Reshaping a nanobody against FliT

The starting design is a nanobody (VHH) that sits against the helices and a connecting loop of its target, the protein FliT from Anaerobranca, mainly using CDR2 and the nearby framework. Every structure here is modelled, and each effect on binding comes from a calculation rather than an experiment.

Target sequence: MNLIEQYQKIYHTYLEQQQALEQEDWEKLEEILNKRDSLMKDLEGKTVPEESQGEIKEILQKTLELHTQLQTEMEERLKESKQKRGEINKGKKLYQAYNQNPNHSLFLDRKK

Starting nanobody: EVQLVESGGGLVQAGGSLRLSCVASGITDSTDNMAWYRQPPGNERDWVATIFLGLRVYADSVKGRFTVSRDNAKNTLYLQMNSLEPEDTATYYCWDYERKIWGQGTLVTVSS

A model of the two together, with the target as the first chain:
Amino acid sequence: MNLIEQYQKIYHTYLEQQQALEQEDWEKLEEILNKRDSLMKDLEGKTVPEESQGEIKEILQKTLELHTQLQTEMEERLKESKQKRGEINKGKKLYQAYNQNPNHSLFLDRKK
Amino acid sequence: EVQLVESGGGLVQAGGSLRLSCVASGITDSTDNMAWYRQPPGNERDWVATIFLGLRVYADSVKGRFTVSRDNAKNTLYLQMNSLEPEDTATYYCWDYERKIWGQGTLVTVSS
Repeated sequence: MNLIEQYQKIYHTYLEQQQALEQEDWEKLEEILNKRDSLMKDLEGKTVPEESQGEIKEILQKTLELHTQLQTEMEERLKESKQKRGEINKGKKLYQAYNQNPNHSLFLDRKK
Repeated sequence: EVQLVESGGGLVQAGGSLRLSCVASGITDSTDNMAWYRQPPGNERDWVATIFLGLRVYADSVKGRFTVSRDNAKNTLYLQMNSLEPEDTATYYCWDYERKIWGQGTLVTVSS
């Protein structure tokens, strides 16, 4: 799988996350987050050739926009779901994992 | 209102090391998604390294010599530059993906 395709697959997991969140399918959401962590780990340490930098920059910008939007939507759904006890517990676990995944090295500087 | 301020540039001999800092001010949230760029004299600004959702990504030209990192408590992005070469001479800028702003730059000169 070439480098651009790897970044595109990461982006597509955010589209899948959006759909799973709209359906409140917490089990599917967990599967998507695990898939994303694996895809990001495969990219660790790889450098970006000059000819791919423009396209990968665009993919990263689109990915960040979705990430930020979905972070807000997850927070809102957790707030709305606090009267649905079973669902709020699972949503809470997934939200915490989404924001605090220190062992996968894909999130910002986990030690500092 | 938000400003990025680079520092740590200077004159260094080939084979030496420098650590650049980029401090974000006027921000109440962390700056998780940032990059380093450099502009060699008389040339266009080139991408160097990115931290994006925990993923550290590097241009081929700096493979194995440069390390990007972040201290969230200090809202500071770092670039550790080792084994410096004269071709690394440039003004180095940090970039914030979310706010789409540049810092003022810090000059690095590598003498042979």

Numbering runs sequentially along each chain, not by an antibody scheme. In CDR2, Phe52 rests on the target's Leu60, Thr63 and Leu64, Leu53 on its Met40 and His67, and Leu55 on its Tyr7 and Leu43. Binder Tyr58 forms a backbone hydrogen bond with target Val48, and the framework's Trp47, Asp60 and Lys63 gather around the same loop. Replacements are always in the binder, and each design is compared with the working design, the best so far.

Design 1. What do Tyr97Leu and Glu98Asn do in CDR3? Result: Computed binding goes up sharply, and both are kept. The pose shifts. Tyr97 lay against target Gln61, whereas Leu97 just grazes target Leu64, which Asn98 contacts as Glu98 did. Removing a charge beside that leucine may help, although the replacements are not tested separately.

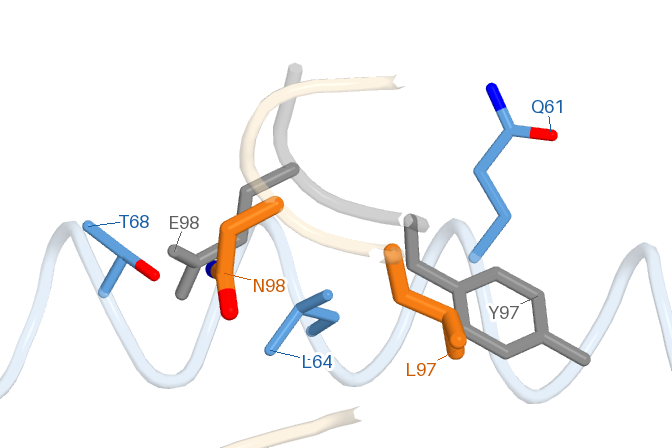
Tyr97Leu and Glu98Asn near target Gln61, Leu64 and Thr68, with old side chains in gray, new ones in orange and target residues in blue. Only one of the repeated predictions is pictured each time, with dashes for its possible hydrogen bonds; the text counts only contacts that most of the models share.

Design 2. How do Asp32Glu and Leu55Met fare? Result: The pair ranks better and joins the working design. Asp32 brushed target Pro102, while Glu32 has no stable partner. Leu55 lay on target Leu43 and Glu44; Met55 lies on Leu43 and Met40, a greasier setting that plausibly suits its flexible, nonpolar chain. Binder Arg56 and Tyr58 also gain backbone hydrogen bonds to target Gly45 and Lys46, respectively.

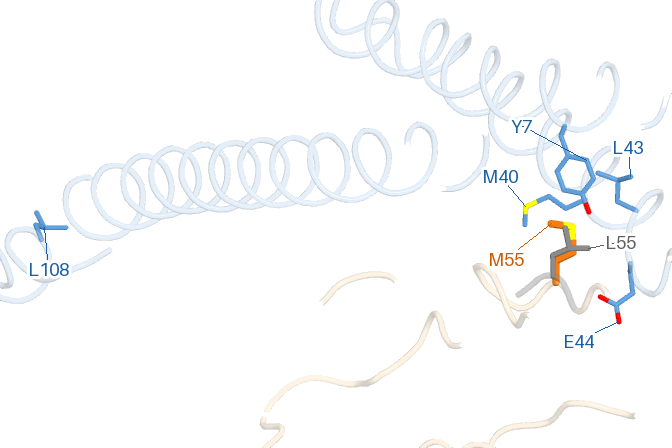
Leu55Met with target Tyr7, Met40, Leu43 and Glu44.

Design 3. What follows from Tyr58Phe with Asn98Ile? Result: They are predicted to diminish binding greatly and are dropped. Phe58 keeps the backbone bond to target Val48 but loses Tyr58's contacts with Gly45 and Lys46, and binder Arg56 loses a hydrogen bond to target Glu44. Ile98 meets target Leu64 as Asn98 did. The looser hold on the loop may matter, but either replacement could be responsible.

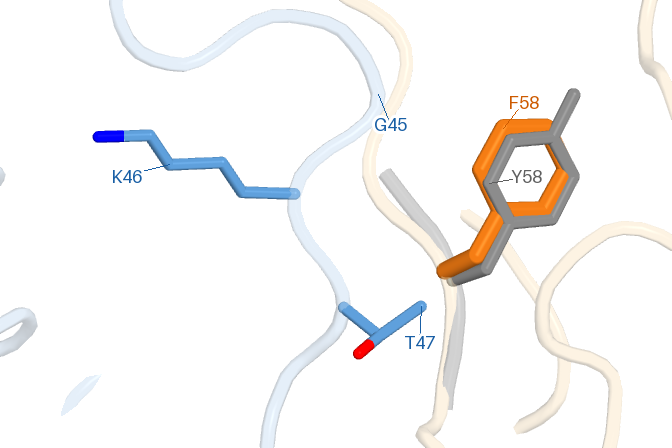
Tyr58Phe beside target Gly45, Lys46 and Thr47.

Design 4. What happens with Asn33Gly and Phe52Leu? Result: Computed binding goes up, and both are carried forward. Gly33 retains little of Asn33's contact with target Leu64. Leu52 keeps Phe52's partners Leu60 and Leu64 but leaves Thr63. The pose shifts, bringing binder Trp47, Thr50 and Val57 onto target Lys57, Leu60 and Tyr7, respectively, while binder Arg56 loses its salt bridge to Glu44. Smaller side chains may let the neighbouring residues settle closer.

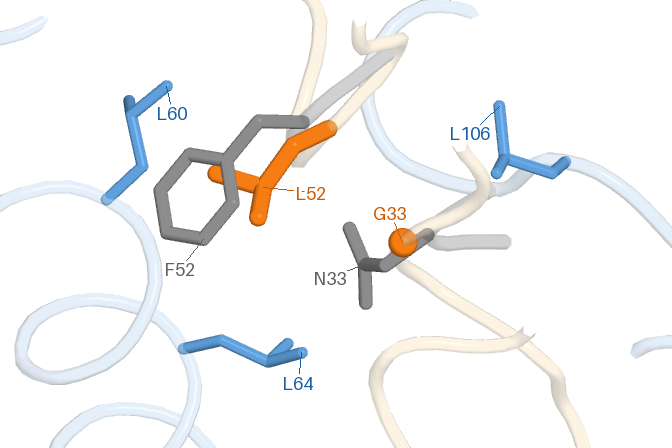
Asn33Gly and Phe52Leu near target Leu60, Leu64 and Leu106, with the old binder overlaid on the new pose.

Design 5. How does Tyr58Phe do alongside Ser30Asp? Result: The design ranks about level, so the working design stands. Position 30 trades a faint touch on target Asp109 for one on Leu108, and binder Lys100 loses its salt bridge to target Glu65. Phe58 preserves the backbone bond to Val48, by now Tyr58's only contact, so the hydroxyl appears dispensable in this pose.

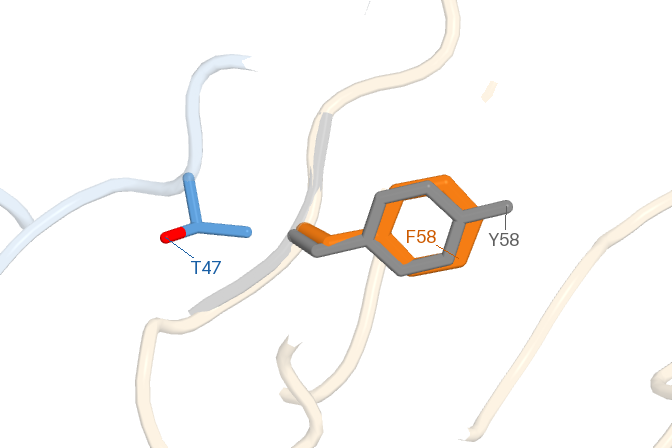
Tyr58Phe next to target Thr47.

Design 6. What about Gly33Asn with Val57Ile? Result: Computed binding hardly moves, and neither is adopted. The restored Asn33 leans on target Leu64 again, and Ile57 covers target Tyr7 and Leu60 just as valine did. The pose shifts, and binder Trp47, Thr50 and Leu97 lose contacts. Position 33 apparently need not be glycine, and position 57 seems to accept a slightly larger branched residue.

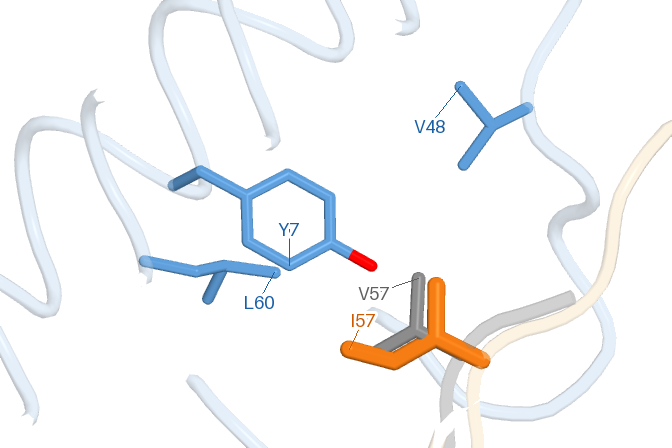
Val57Ile among target Tyr7, Val48 and Leu60.

Design 7. Where do Glu32Tyr and Leu53Gly lead? Result: The design ranks far worse and is set aside. In the working design, Glu32 hydrogen-bonds to target His67 and Leu53 rests against it. The binder now takes a different pose, with Tyr32 on target Met40, Lys41 and Glu44, and Gly53 only skimming Tyr7. Losing both holds on His67 is a likely cause.

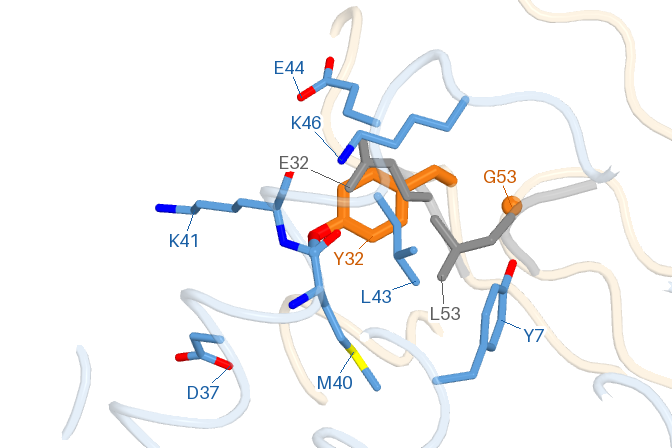
Glu32Tyr and Leu53Gly with target Tyr7, Met40, Lys41 and Glu44, the old binder overlaid on the new pose.

Design 8. What is the effect of Ile27Leu and Tyr58Leu? Result: Computed binding stays about the same, and the working design is retained. Neither residue at 27 has a lasting target contact. Leu58 makes the same backbone bond to target Val48 as tyrosine, which suggests that this position needs no aromatic ring.

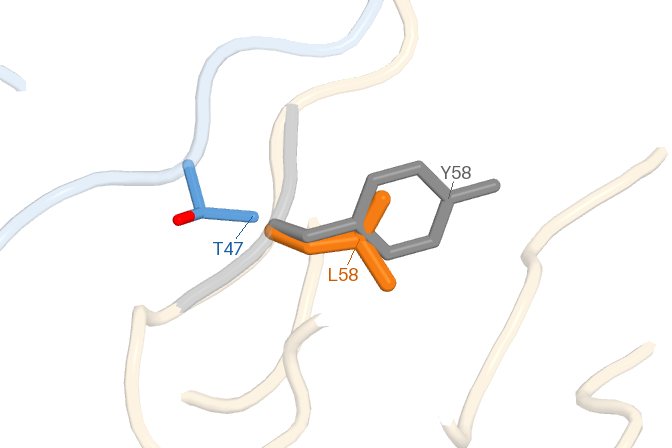
Tyr58Leu next to target Thr47.

Design 9. How does CDR1 respond to Thr31Phe and Gly33Leu? Result: Computed binding goes down steeply, and both are discarded. Thr31 had no steady partner, and Gly33 lay at the edge of target Leu64. No reliable pose emerges for the variant. Added bulk could crowd the interface, but there are no new contacts to confirm this.

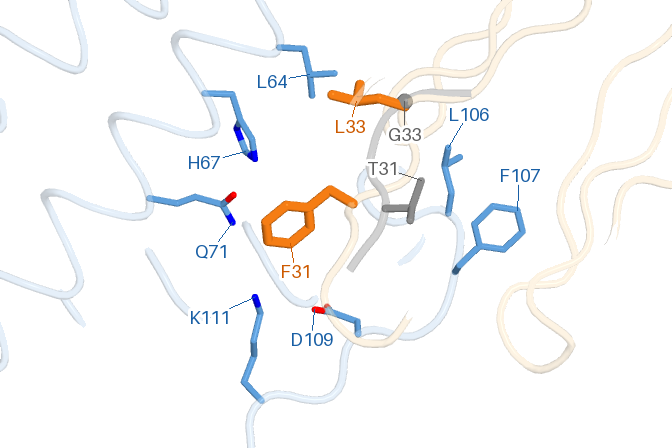
Thr31Phe and Gly33Leu near target Leu64, His67, Gln71 and Leu106, with the variant overlaid on the earlier pose.

Design 10. What comes of Gly33Ser with Met55Asp? Result: The pair is predicted to diminish binding severely and is not kept. The complex cannot be modelled with confidence. Met55 lay among target Ile10, Met40 and Leu60, where burying a carboxylate would be costly. That seems a likelier cause than serine beside target Leu64, since the larger asparagine is tolerated at 33.

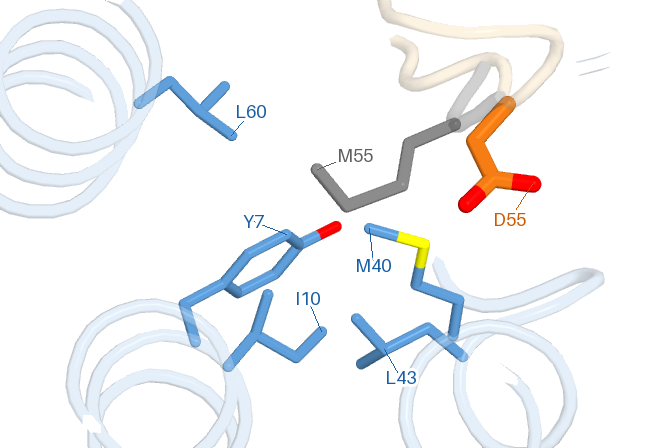
Met55Asp amid target Ile10, Met40 and Leu60, with the variant overlaid on the earlier pose.

Design 11. What do Leu52Pro and Tyr58Gly do to CDR2? Result: This design ranks much worse, leaving the working design in place. Pro52 keeps target Leu60 but gives up Leu64, while even Gly58 retains the backbone bond to Val48. The pose shifts, and binder Thr50, Asp60 and Lys100 lose contacts. Proline restricts a backbone and glycine loosens it, so either might unsettle CDR2.

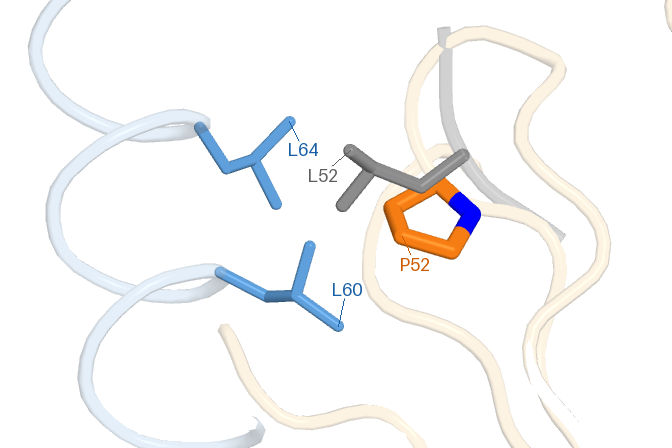
Leu52Pro facing target Leu60 and Leu64.

Design 12. How does Glu32Tyr behave with Leu97Ile? Result: Computed binding goes down a long way, and neither is retained. Tyr32 finds no steady substitute for Glu32's hydrogen bond to target His67. Leu97 rested on target Leu64, but Ile97 only brushes Leu106. The pose shifts, and binder Lys100 loses its salt bridge to target Glu65. Both designs containing Tyr32 fare badly, though each includes another replacement.

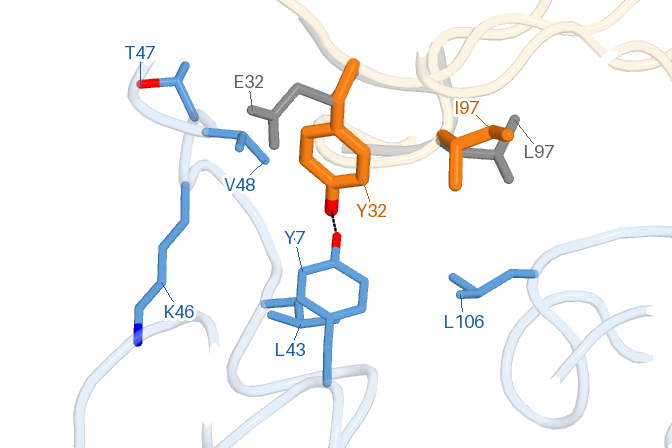
Glu32Tyr and Leu97Ile with target Tyr7, Leu43, Val48 and Leu106, the old binder overlaid on the new pose.

Design 13. What happens with Leu53Thr and Met55Arg? Result: They are predicted to diminish binding heavily and are dropped. Leu53 covered target His67, and Met55 lay against Ile10, Met40 and Leu60; the variant has no dependable pose. Arginine, like aspartate, probably suits that nonpolar patch poorly, although the shorter, more polar Thr53 may contribute.

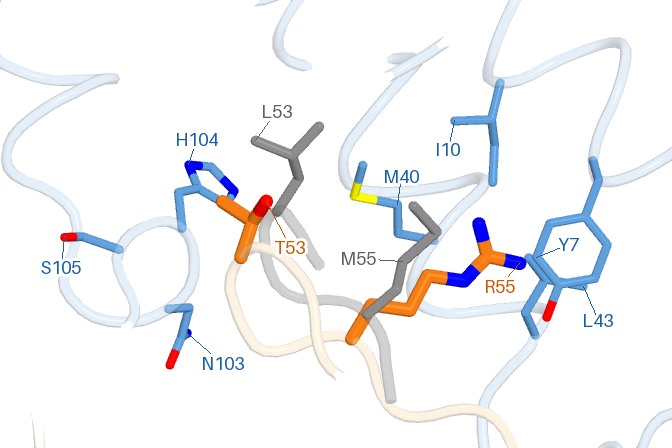
Leu53Thr and Met55Arg near target Ile10, Met40 and Asn103, with the variant overlaid on the earlier pose.

Design 14. And Gly54Ser together with Val57Lys? Result: The design ranks far worse, so neither carries forward. Its placement on the target is uncertain. Binder Val57 sat on target Tyr7 and Leu60, an awkward site for a charge. Gly54 had no steady contact, but may allow a turn that serine makes less easily.

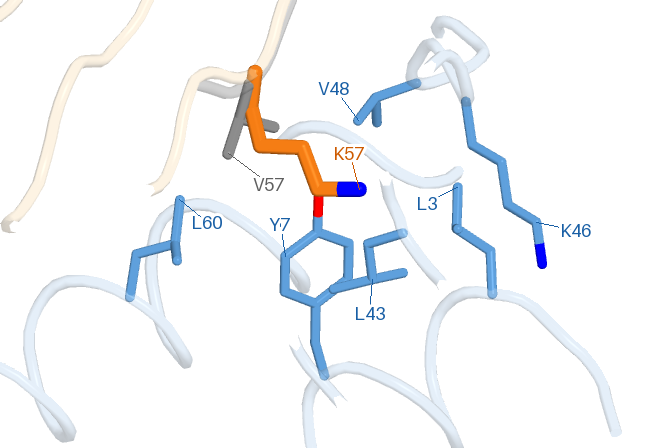
Val57Lys near target Tyr7, Val48 and Leu60, with the variant overlaid on the earlier pose.

Design 15. How does Val57Ile do when paired with Thr50Pro? Result: Computed binding goes down markedly, and the working design stays. Ile57 still covers target Tyr7 and Leu60, but Pro50 loses Thr50's contact with Leu60. The pose shifts, and binder Asp60 loses contacts with target Thr47 and Val48. Since Ile57 is tolerated in design 6, proline is the likelier cause, perhaps by distorting its strand.

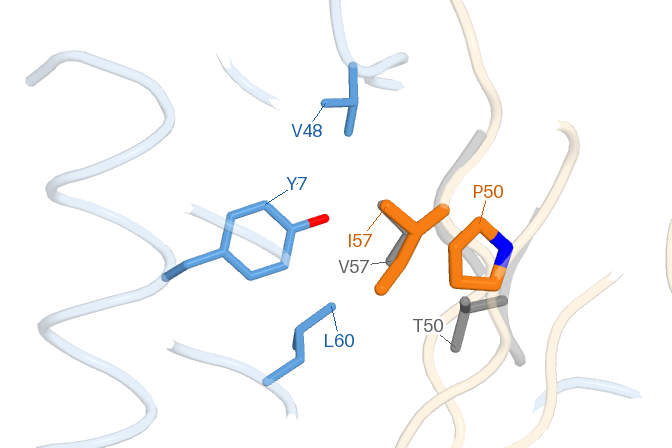
Thr50Pro and Val57Ile beside target Tyr7, Val48 and Leu60.

Design 16. What do Thr28Leu and Val57Leu bring? Result: The pair ranks much worse and is not adopted. Thr28 had no stable contact, Val57 lay on target Tyr7 and Leu60, and the variant yields no trustworthy pose. Leucine branches farther from the backbone than valine or isoleucine and may fit less well, but the contacts do not settle the cause.

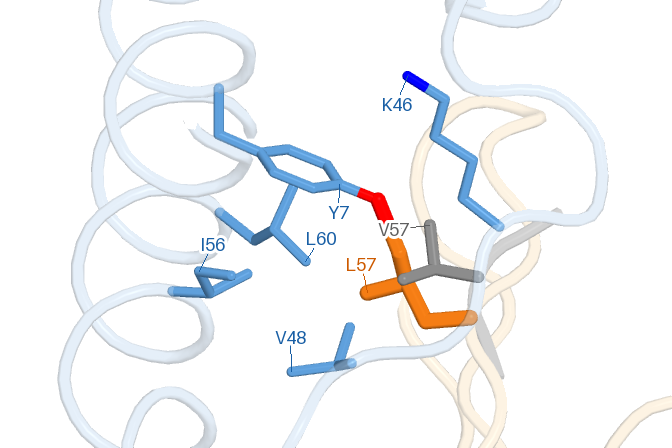
Val57Leu near target Tyr7, Val48 and Leu60, with the variant overlaid on the earlier pose.

Design 4 is the best overall, ranking far better than the start with a confidently predicted interface. It carries Asp32Glu, Asn33Gly, Phe52Leu, Leu55Met, Tyr97Leu and Glu98Asn.

Final nanobody: EVQLVESGGGLVQAGGSLRLSCVASGITDSTEGMAWYRQPPGNERDWVATILLGMRVYADSVKGRFTVSRDNAKNTLYLQMNSLEPEDTATYYCWDLNRKIWGQGTLVTVSS

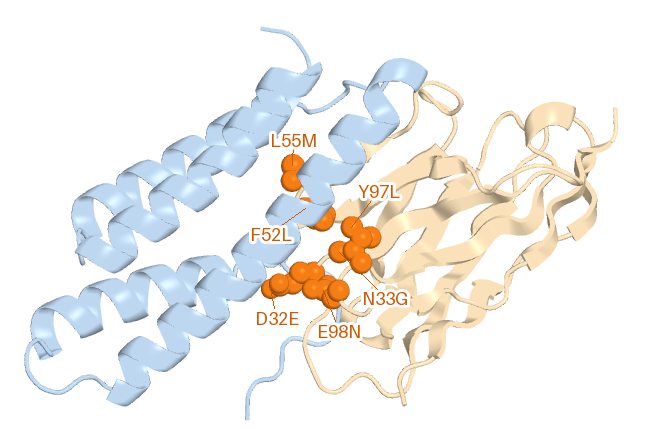
The whole final complex, with the target in pale blue, the binder in pale orange and side chains that differ from the start as orange spheres.

What does FliT want from a binder? The predictions favor medium-sized nonpolar side chains over its helices: binder Leu52 on target Leu60 and Leu64, Met55 on Ile10, Met40 and Leu60, and valine or isoleucine at 57 on Tyr7 and Leu60. Binder Thr50 adds to the cover of Leu60, as Leu97 and Asn98 do for Leu64. At the margins, they favor keeping binder Glu32 and Leu53 against target His67, and binder Lys100 opposite target Glu65.

Around the target's Thr47 to Pro49 loop, the favored design uses framework Trp47, Asp60 and Lys63, plus a backbone bond from binder position 58, where tyrosine, phenylalanine and leucine all serve in the final pose.

The predictions disfavor designs with a charge at binder position 55 or 57, proline at 50 or 52, tyrosine at 32, a shortened side chain at 53, or added bulk at 31 and 33. Because replacements come in pairs, each of these cautions remains an inference.